# Side-chain edits to a minibinder against a sugar phosphate isomerase/epimerase

The surface that this binder covered on its target, a sugar phosphate isomerase/epimerase, was formed mainly by two helices and the neighboring loops. It presented leucines and a valine, a loop bearing a proline and a phenylalanine, and a scattering of polar and charged side chains.

Target sequence: MKGITFPAWHGKHYVTLAELLVRLGSFGLDVTWRVQFDEIVDPRCVEMARRSADAGMDTLTLLSLTTPFLQLIDAEAQGFAEDKLVLVLTEFDSSSWDVRAVDERVLSDLRRRYPGAKDL

The binder was a 65-residue miniprotein that laid two helices across this surface.

Starting binder sequence: SYTPEDRRAVEDKRRRLAKIIDKIDDAGGEEEEALYREFAQEDRDFEPKLAKIRAEVARQARLNQ

Each step made one edit to the parent, the best design up to that point, and was judged against it. All structures and changes in binding described here were predicted, and none was measured.

## Step 1: Tyr36→Leu

Tyr36, on the binder's second helix, rested against the target's loop residues Pro68 and Phe69. Replacing it with leucine was predicted to destabilize the complex severely, and the parent was kept. The variant could not be placed reliably on the target. A flat aromatic ring often stacks well on proline and phenylalanine, and a shorter, branched side chain probably could not reproduce that fit.

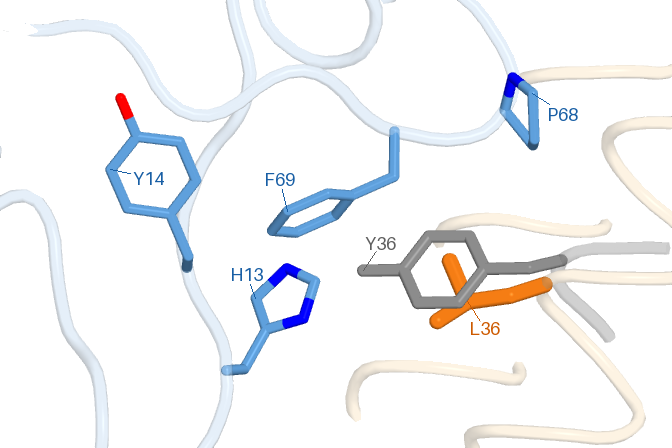
Binder Tyr36→Leu beside target Pro68 and Phe69, with the old side chain in gray, the new one in orange and target residues in blue. Each close-up shows one of several predicted models, with close polar atoms joined by dashes; a bond that most other predictions lack is treated as absent in the text.

## Step 2: Tyr2→Gly

Tyr2, in a loop at the binder's N-terminus, only grazed target Leu29, Asp30, Asp58 and Leu60. Glycine here was predicted to be strongly deleterious and was dropped. No dependable bound structure emerged. Such light contacts did not explain so large a loss, although removing the ring and freeing the backbone may have loosened this end of the binder.

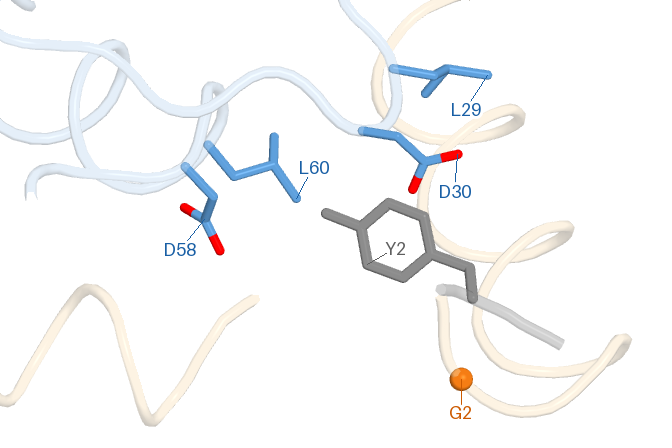
Binder Tyr2→Gly with target Leu29, Asp30, Asp58 and Leu60.

## Step 3: Phe39→Ser

From the second helix, binder Phe39 reached target Ala18, Val22, Thr67 and Pro68. Serine was predicted to destabilize the complex greatly, so phenylalanine stayed. The variant's position on the target was uncertain. A small polar side chain presumably could not fill the space where the ring had bridged a target helix and loop.

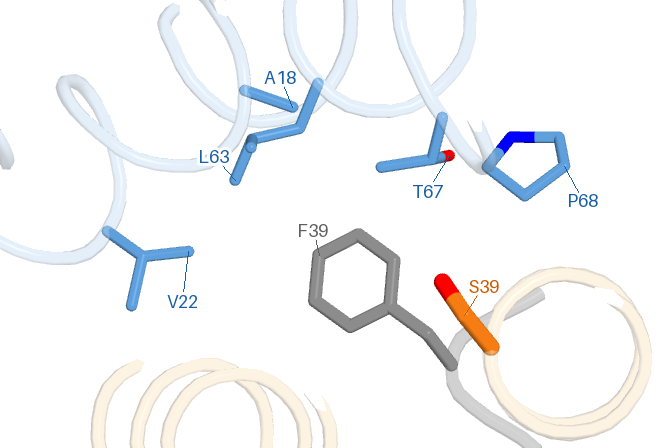
Binder Phe39→Ser among target Ala18, Val22, Leu63, Thr67 and Pro68.

## Step 4: Asp22→Glu

Asp22, on the binder's first helix, formed salt bridges with target Arg23 and Arg113. Lengthening it to glutamate was predicted to be deleterious, and the parent stood. There was no trustworthy model of the new contacts. Since the charge was unchanged, the extra reach may have suited this particular parent poorly, but the cause remained unclear.

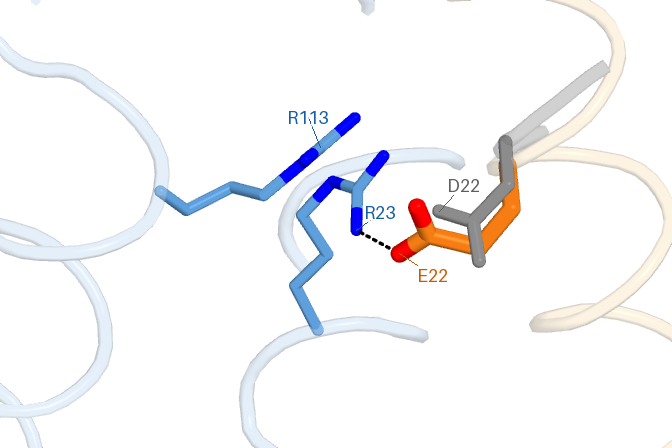
Binder Asp22→Glu near target Arg23 and Arg113.

## Step 5: Val10→Phe

Binder Val10, on the first helix, lay against target Leu60. The edit to phenylalanine was predicted to be highly deleterious and was discarded. With no well-defined bound arrangement to inspect, one plausible reading is that the rigid ring was too bulky for the space beside the target leucine.

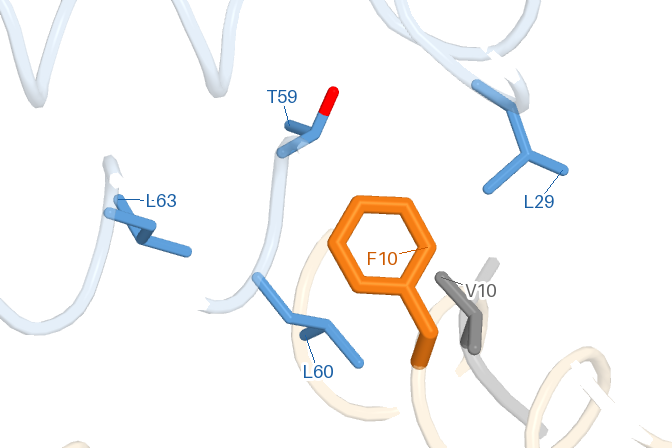
Binder Val10→Phe with target Leu29, Thr59, Leu60 and Leu63.

## Step 6: Arg14→Leu

Arg14, midway along the binder's first helix, hydrogen-bonded to the backbone of target Val22 and lay over target Gly25. Leucine was predicted to stabilize the complex substantially, and this variant became the parent.

Leu14 nestled against target Val22, Gly25 and Leu29. Elsewhere, binder Arg7 gained a hydrogen bond to the backbone of target Ser26, binder Glu11 also bonded to that serine, and binder Phe39 reached target Leu63. A glycine in a helix leaves a shallow hollow, here with nonpolar neighbors. Leucine probably filled it without the cost of burying a charge.

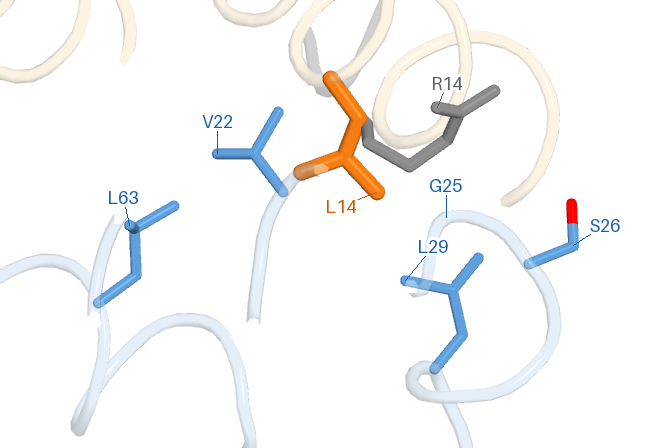
Binder Arg14→Leu facing target Val22, Gly25, Ser26, Leu29 and Leu63.

## Step 7: Val10→Leu

In the new parent, binder Val10 touched both Leu29 and Leu60 of the target. Exchanging it for leucine was predicted to be beneficial, and the edit was carried forward.

Leu10 kept the same two partners. Binder Glu11 shifted its packing from target Leu29 to Ser26, while two hydrogen bonds disappeared, from binder Arg7 to the target Ser26 backbone and from binder Asp43 to target Ser64. Taken with the phenylalanine result, this suggested a preference in size and shape: leucine may have filled the space better than valine without crowding it as a ring would.

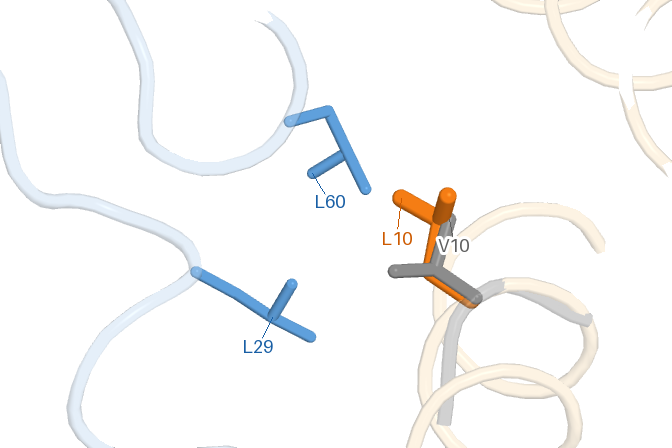
Binder Val10→Leu next to target Leu29 and Leu60.

## Step 8: Ala18→Ser

Ala18, on the binder's first helix, made only glancing contact with target Val22 and Arg23. Serine was predicted to be neutral, leaving the parent in place. It did form a hydrogen bond to target Arg23, but an exposed bond largely replaces bonds to water, which may be why it brought no advantage.

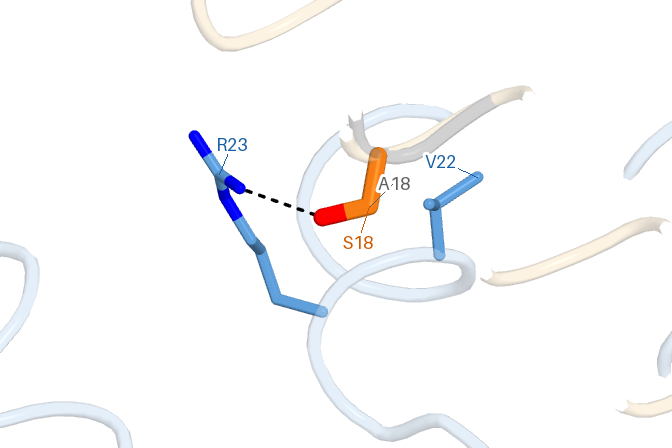
Binder Ala18→Ser beside target Val22 and Arg23.

## Step 9: Asp6→Asn

Binder Asp6, early in the first helix, had no persistent contact with the target. Removing its charge with asparagine was predicted to leave the stability of the complex about the same, and the edit was not kept. Asn6 found no partner either, consistent with a position outside the interface.

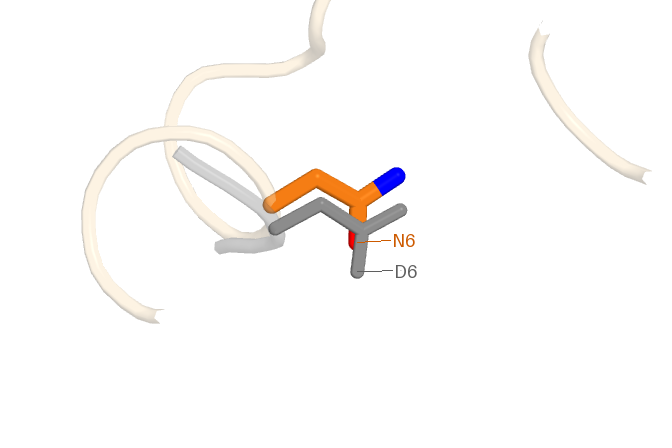
Binder Asp6→Asn, with no target residue near enough to be drawn.

## Step 10: Lys13→Leu

Lys13, on the binder's first helix, leaned on target Leu60. The predicted effect of leucine was neutral, so lysine remained. Leu13 only brushed that target residue. Lysine's long hydrocarbon stem can itself supply nonpolar contact, and a more hydrophobic residue that hardly reached the target apparently offered nothing extra.

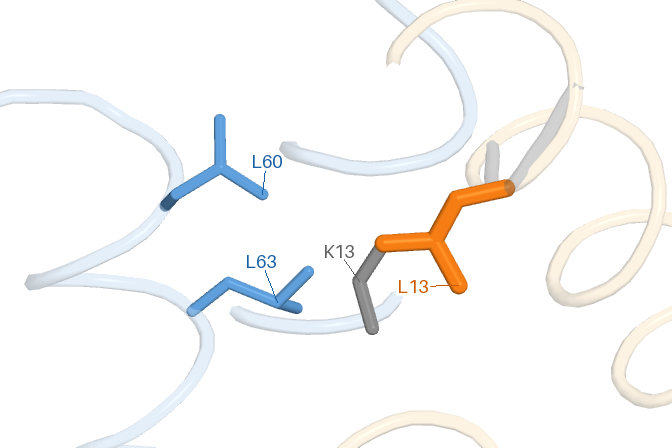
Binder Lys13→Leu with target Leu60 and Leu63.

## Step 11: Ile21→Val

Binder Ile21, also on the first helix, sat against target Glu19, Val22 and Arg23. Trimming it to valine was predicted neither to stabilize nor to destabilize the complex appreciably, and the parent was retained. Val21 held all three contacts, although binder Tyr2 lost its packing against target Leu29. The smaller branched side chain seemed sufficient for this patch.

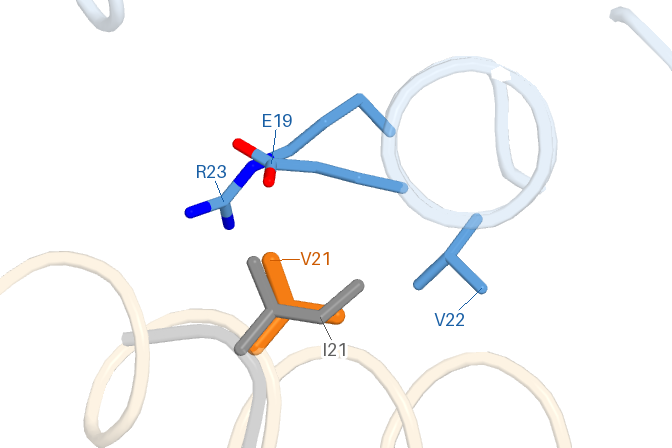
Binder Ile21→Val opposite target Glu19, Val22 and Arg23.

## Step 12: Tyr36→Glu

Binder Tyr36 still lay against target Pro68 and Phe69 when it was exchanged for glutamate. This was predicted to destabilize the complex, and tyrosine stayed. Glu36 touched the same two residues, but a flexible, charged side chain was probably a poorer match for their nonpolar rings. Along with the leucine variant, made in an earlier parent, it pointed to a preference for an aromatic face.

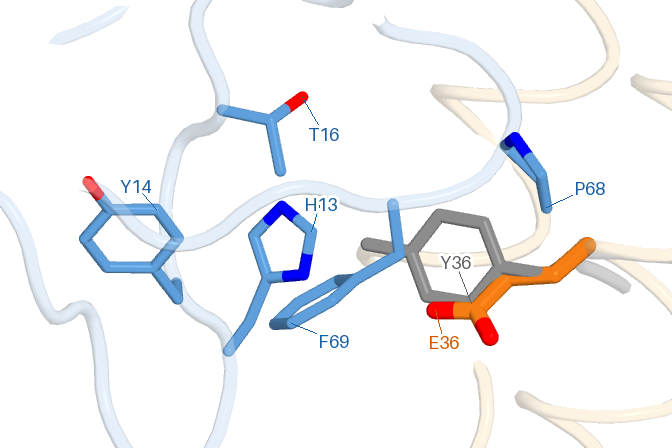
Binder Tyr36→Glu near target His13, Tyr14, Pro68 and Phe69.

## Step 13: Leu14→Thr

In this parent, binder Leu14 contacted target Gly25 and Leu29. Threonine was predicted to be markedly deleterious and was rejected. Thr14 touched target Val22 and Gly25 but not Leu29, which binder Glu11 now contacted, and binder Ile24 lost contact with target His13. Shorter and partly polar, threonine likely left the hollow underfilled. Like arginine, it lacked leucine's nonpolar tip.

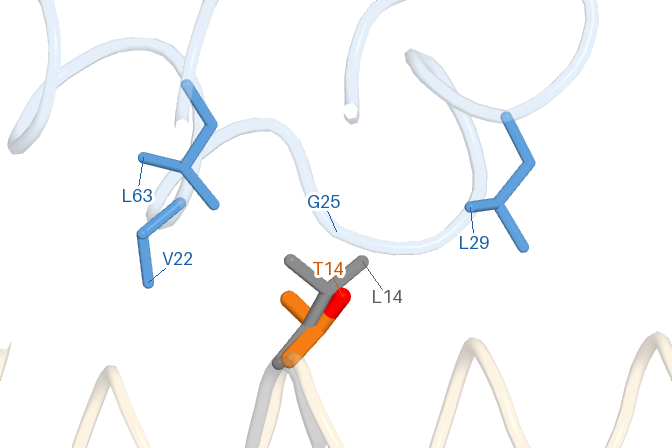
Binder Leu14→Thr with target Val22, Gly25, Leu29 and Leu63.

## Step 14: Arg7→Glu

Arg7, near the beginning of the binder's first helix, made a salt bridge with target Asp30. Reversing its charge was predicted to destabilize the complex sharply, so arginine was kept. No convincing bound geometry was obtained. The likely cause was that an attraction had been replaced by repulsion between two carboxylates.

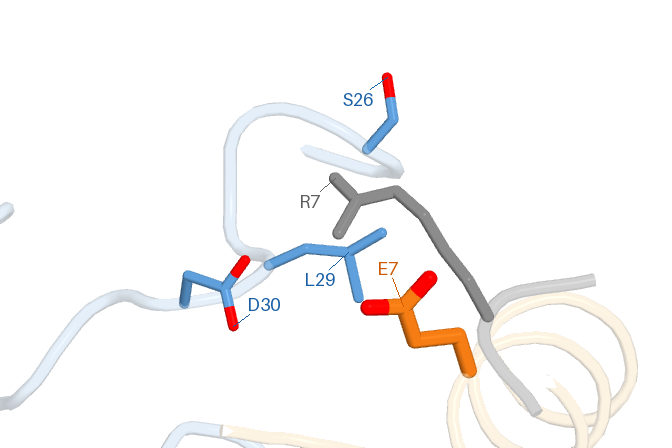
Binder Arg7→Glu beside target Ser26, Leu29 and Asp30.

## Step 15: Asp25→Ile

Asp25, toward the end of the binder's first helix, hydrogen-bonded to target His13 and formed a salt bridge with target Arg23, while lying close to the like charge of target Glu19. Isoleucine was predicted to stabilize the complex, and the variant became the parent.

Ile25 packed against target His13, and binder Ile24 lost its own contact with that residue. Relief from the repulsion, together with nonpolar contact on the histidine ring, may have outweighed the lost polar bonds. The worth of a salt bridge depends on the other charges around it.

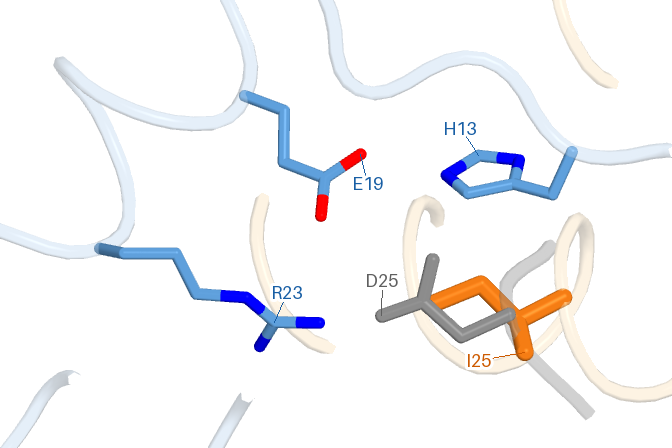
Binder Asp25→Ile among target His13, Glu19 and Arg23.

## Step 16: Asp22→Glu

Binder Asp22 still paired with target Arg23 and Arg113 when the edit from step 4 was applied to the current parent. Here it was predicted to be neutral, and it was not adopted. Glu22 retained only the bridge to target Arg23. This parent's other contacts may have made it more tolerant, although no single intervening edit could be credited.

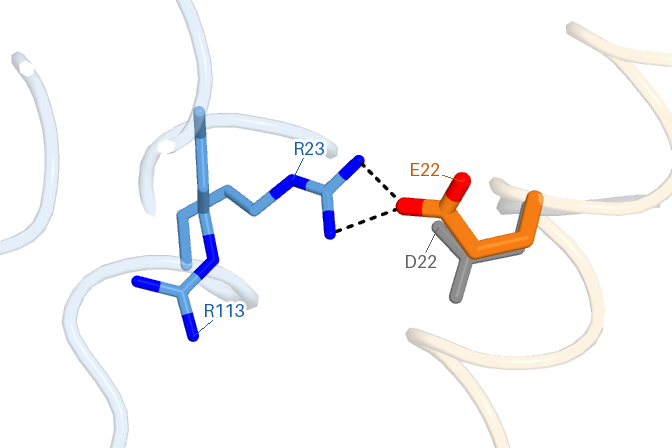
Binder Asp22→Glu with target Arg23 and Arg113.

## Step 17: Asp22→Gln

The same binder aspartate, with its two salt bridges, was next replaced by uncharged glutamine. The complex was predicted to be about as stable as before, and the parent stood. Gln22 hydrogen-bonded to target Arg113. In this background, a polar contact with one arginine appeared to serve about as well as ion pairs with both.

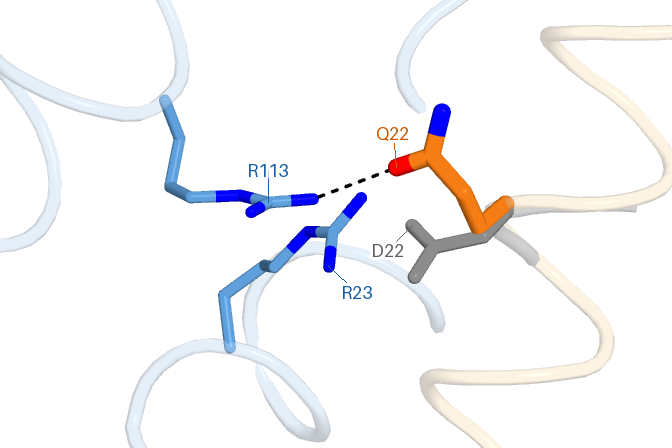
Binder Asp22→Gln next to target Arg23 and Arg113.

## Step 18: Ile25→Tyr

Binder Ile25 rested on target His13. Tyrosine in its place was predicted to be neutral, so isoleucine remained. Tyr25 preserved that contact and added both packing and a hydrogen bond with target Glu19. That two such different side chains fared alike suggested that the main requirement was to cover the histidine without bringing a negative charge near the glutamate.

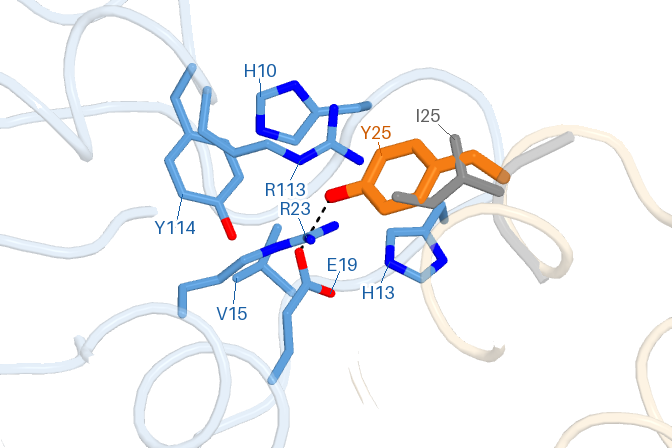
Binder Ile25→Tyr with nearby target residues including His13, Glu19, Arg23 and Arg113.

## The design carrying Val10→Leu, Arg14→Leu and Asp25→Ile

The best design overall combined these three edits, all on the first helix. It was predicted to form a far more stable complex than the starting binder, and its interface was modelled with confidence.

Final binder sequence: SYTPEDRRALEDKLRRLAKIIDKIIDAGGEEEEALYREFAQEDRDFEPKLAKIRAEVARQARLNQ

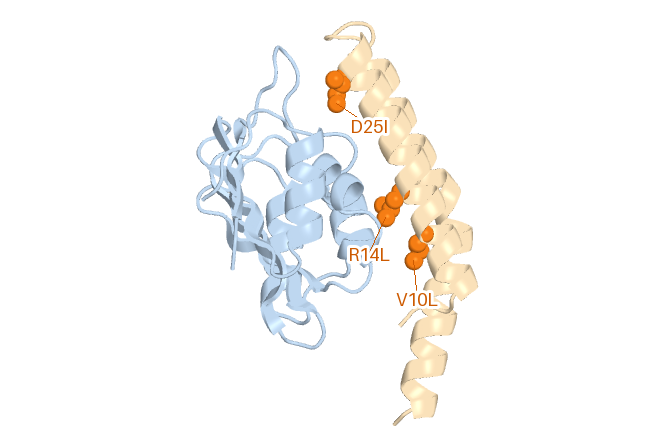
The whole final complex, with the target in pale blue, the binder in pale orange and the side chains that differ from the start as orange spheres.

## What this target wants from a binder

The predictions favored well-fitted nonpolar side chains over target Val22, Gly25, Leu29 and Leu60. Leucine was preferred at binder position 14, where it gave the largest predicted gain, and at position 10. On the second helix, they favored the aromatic rings of binder Tyr36 and Phe39 against the target loop from Thr67 to Phe69. Toward the ends of the site, they favored binder Arg7 opposite target Asp30, binder Tyr2 beside target Leu29, and a sizeable uncharged residue, isoleucine or tyrosine, at binder position 25 against target His13.

Binder positions 6, 13, 18 and 21 tolerated the single replacement tried at each, and position 22 accepted glutamate or glutamine in the final parent, though glutamate was disfavored in the starting one. Added hydrogen bonds did not by themselves improve predicted binding. On the binder, the predictions argued against an acidic residue at position 7 or 25, arginine or threonine at 14, a ring as bulky as phenylalanine at 10, and the loss of the aromatic side chains at 2, 36 and 39.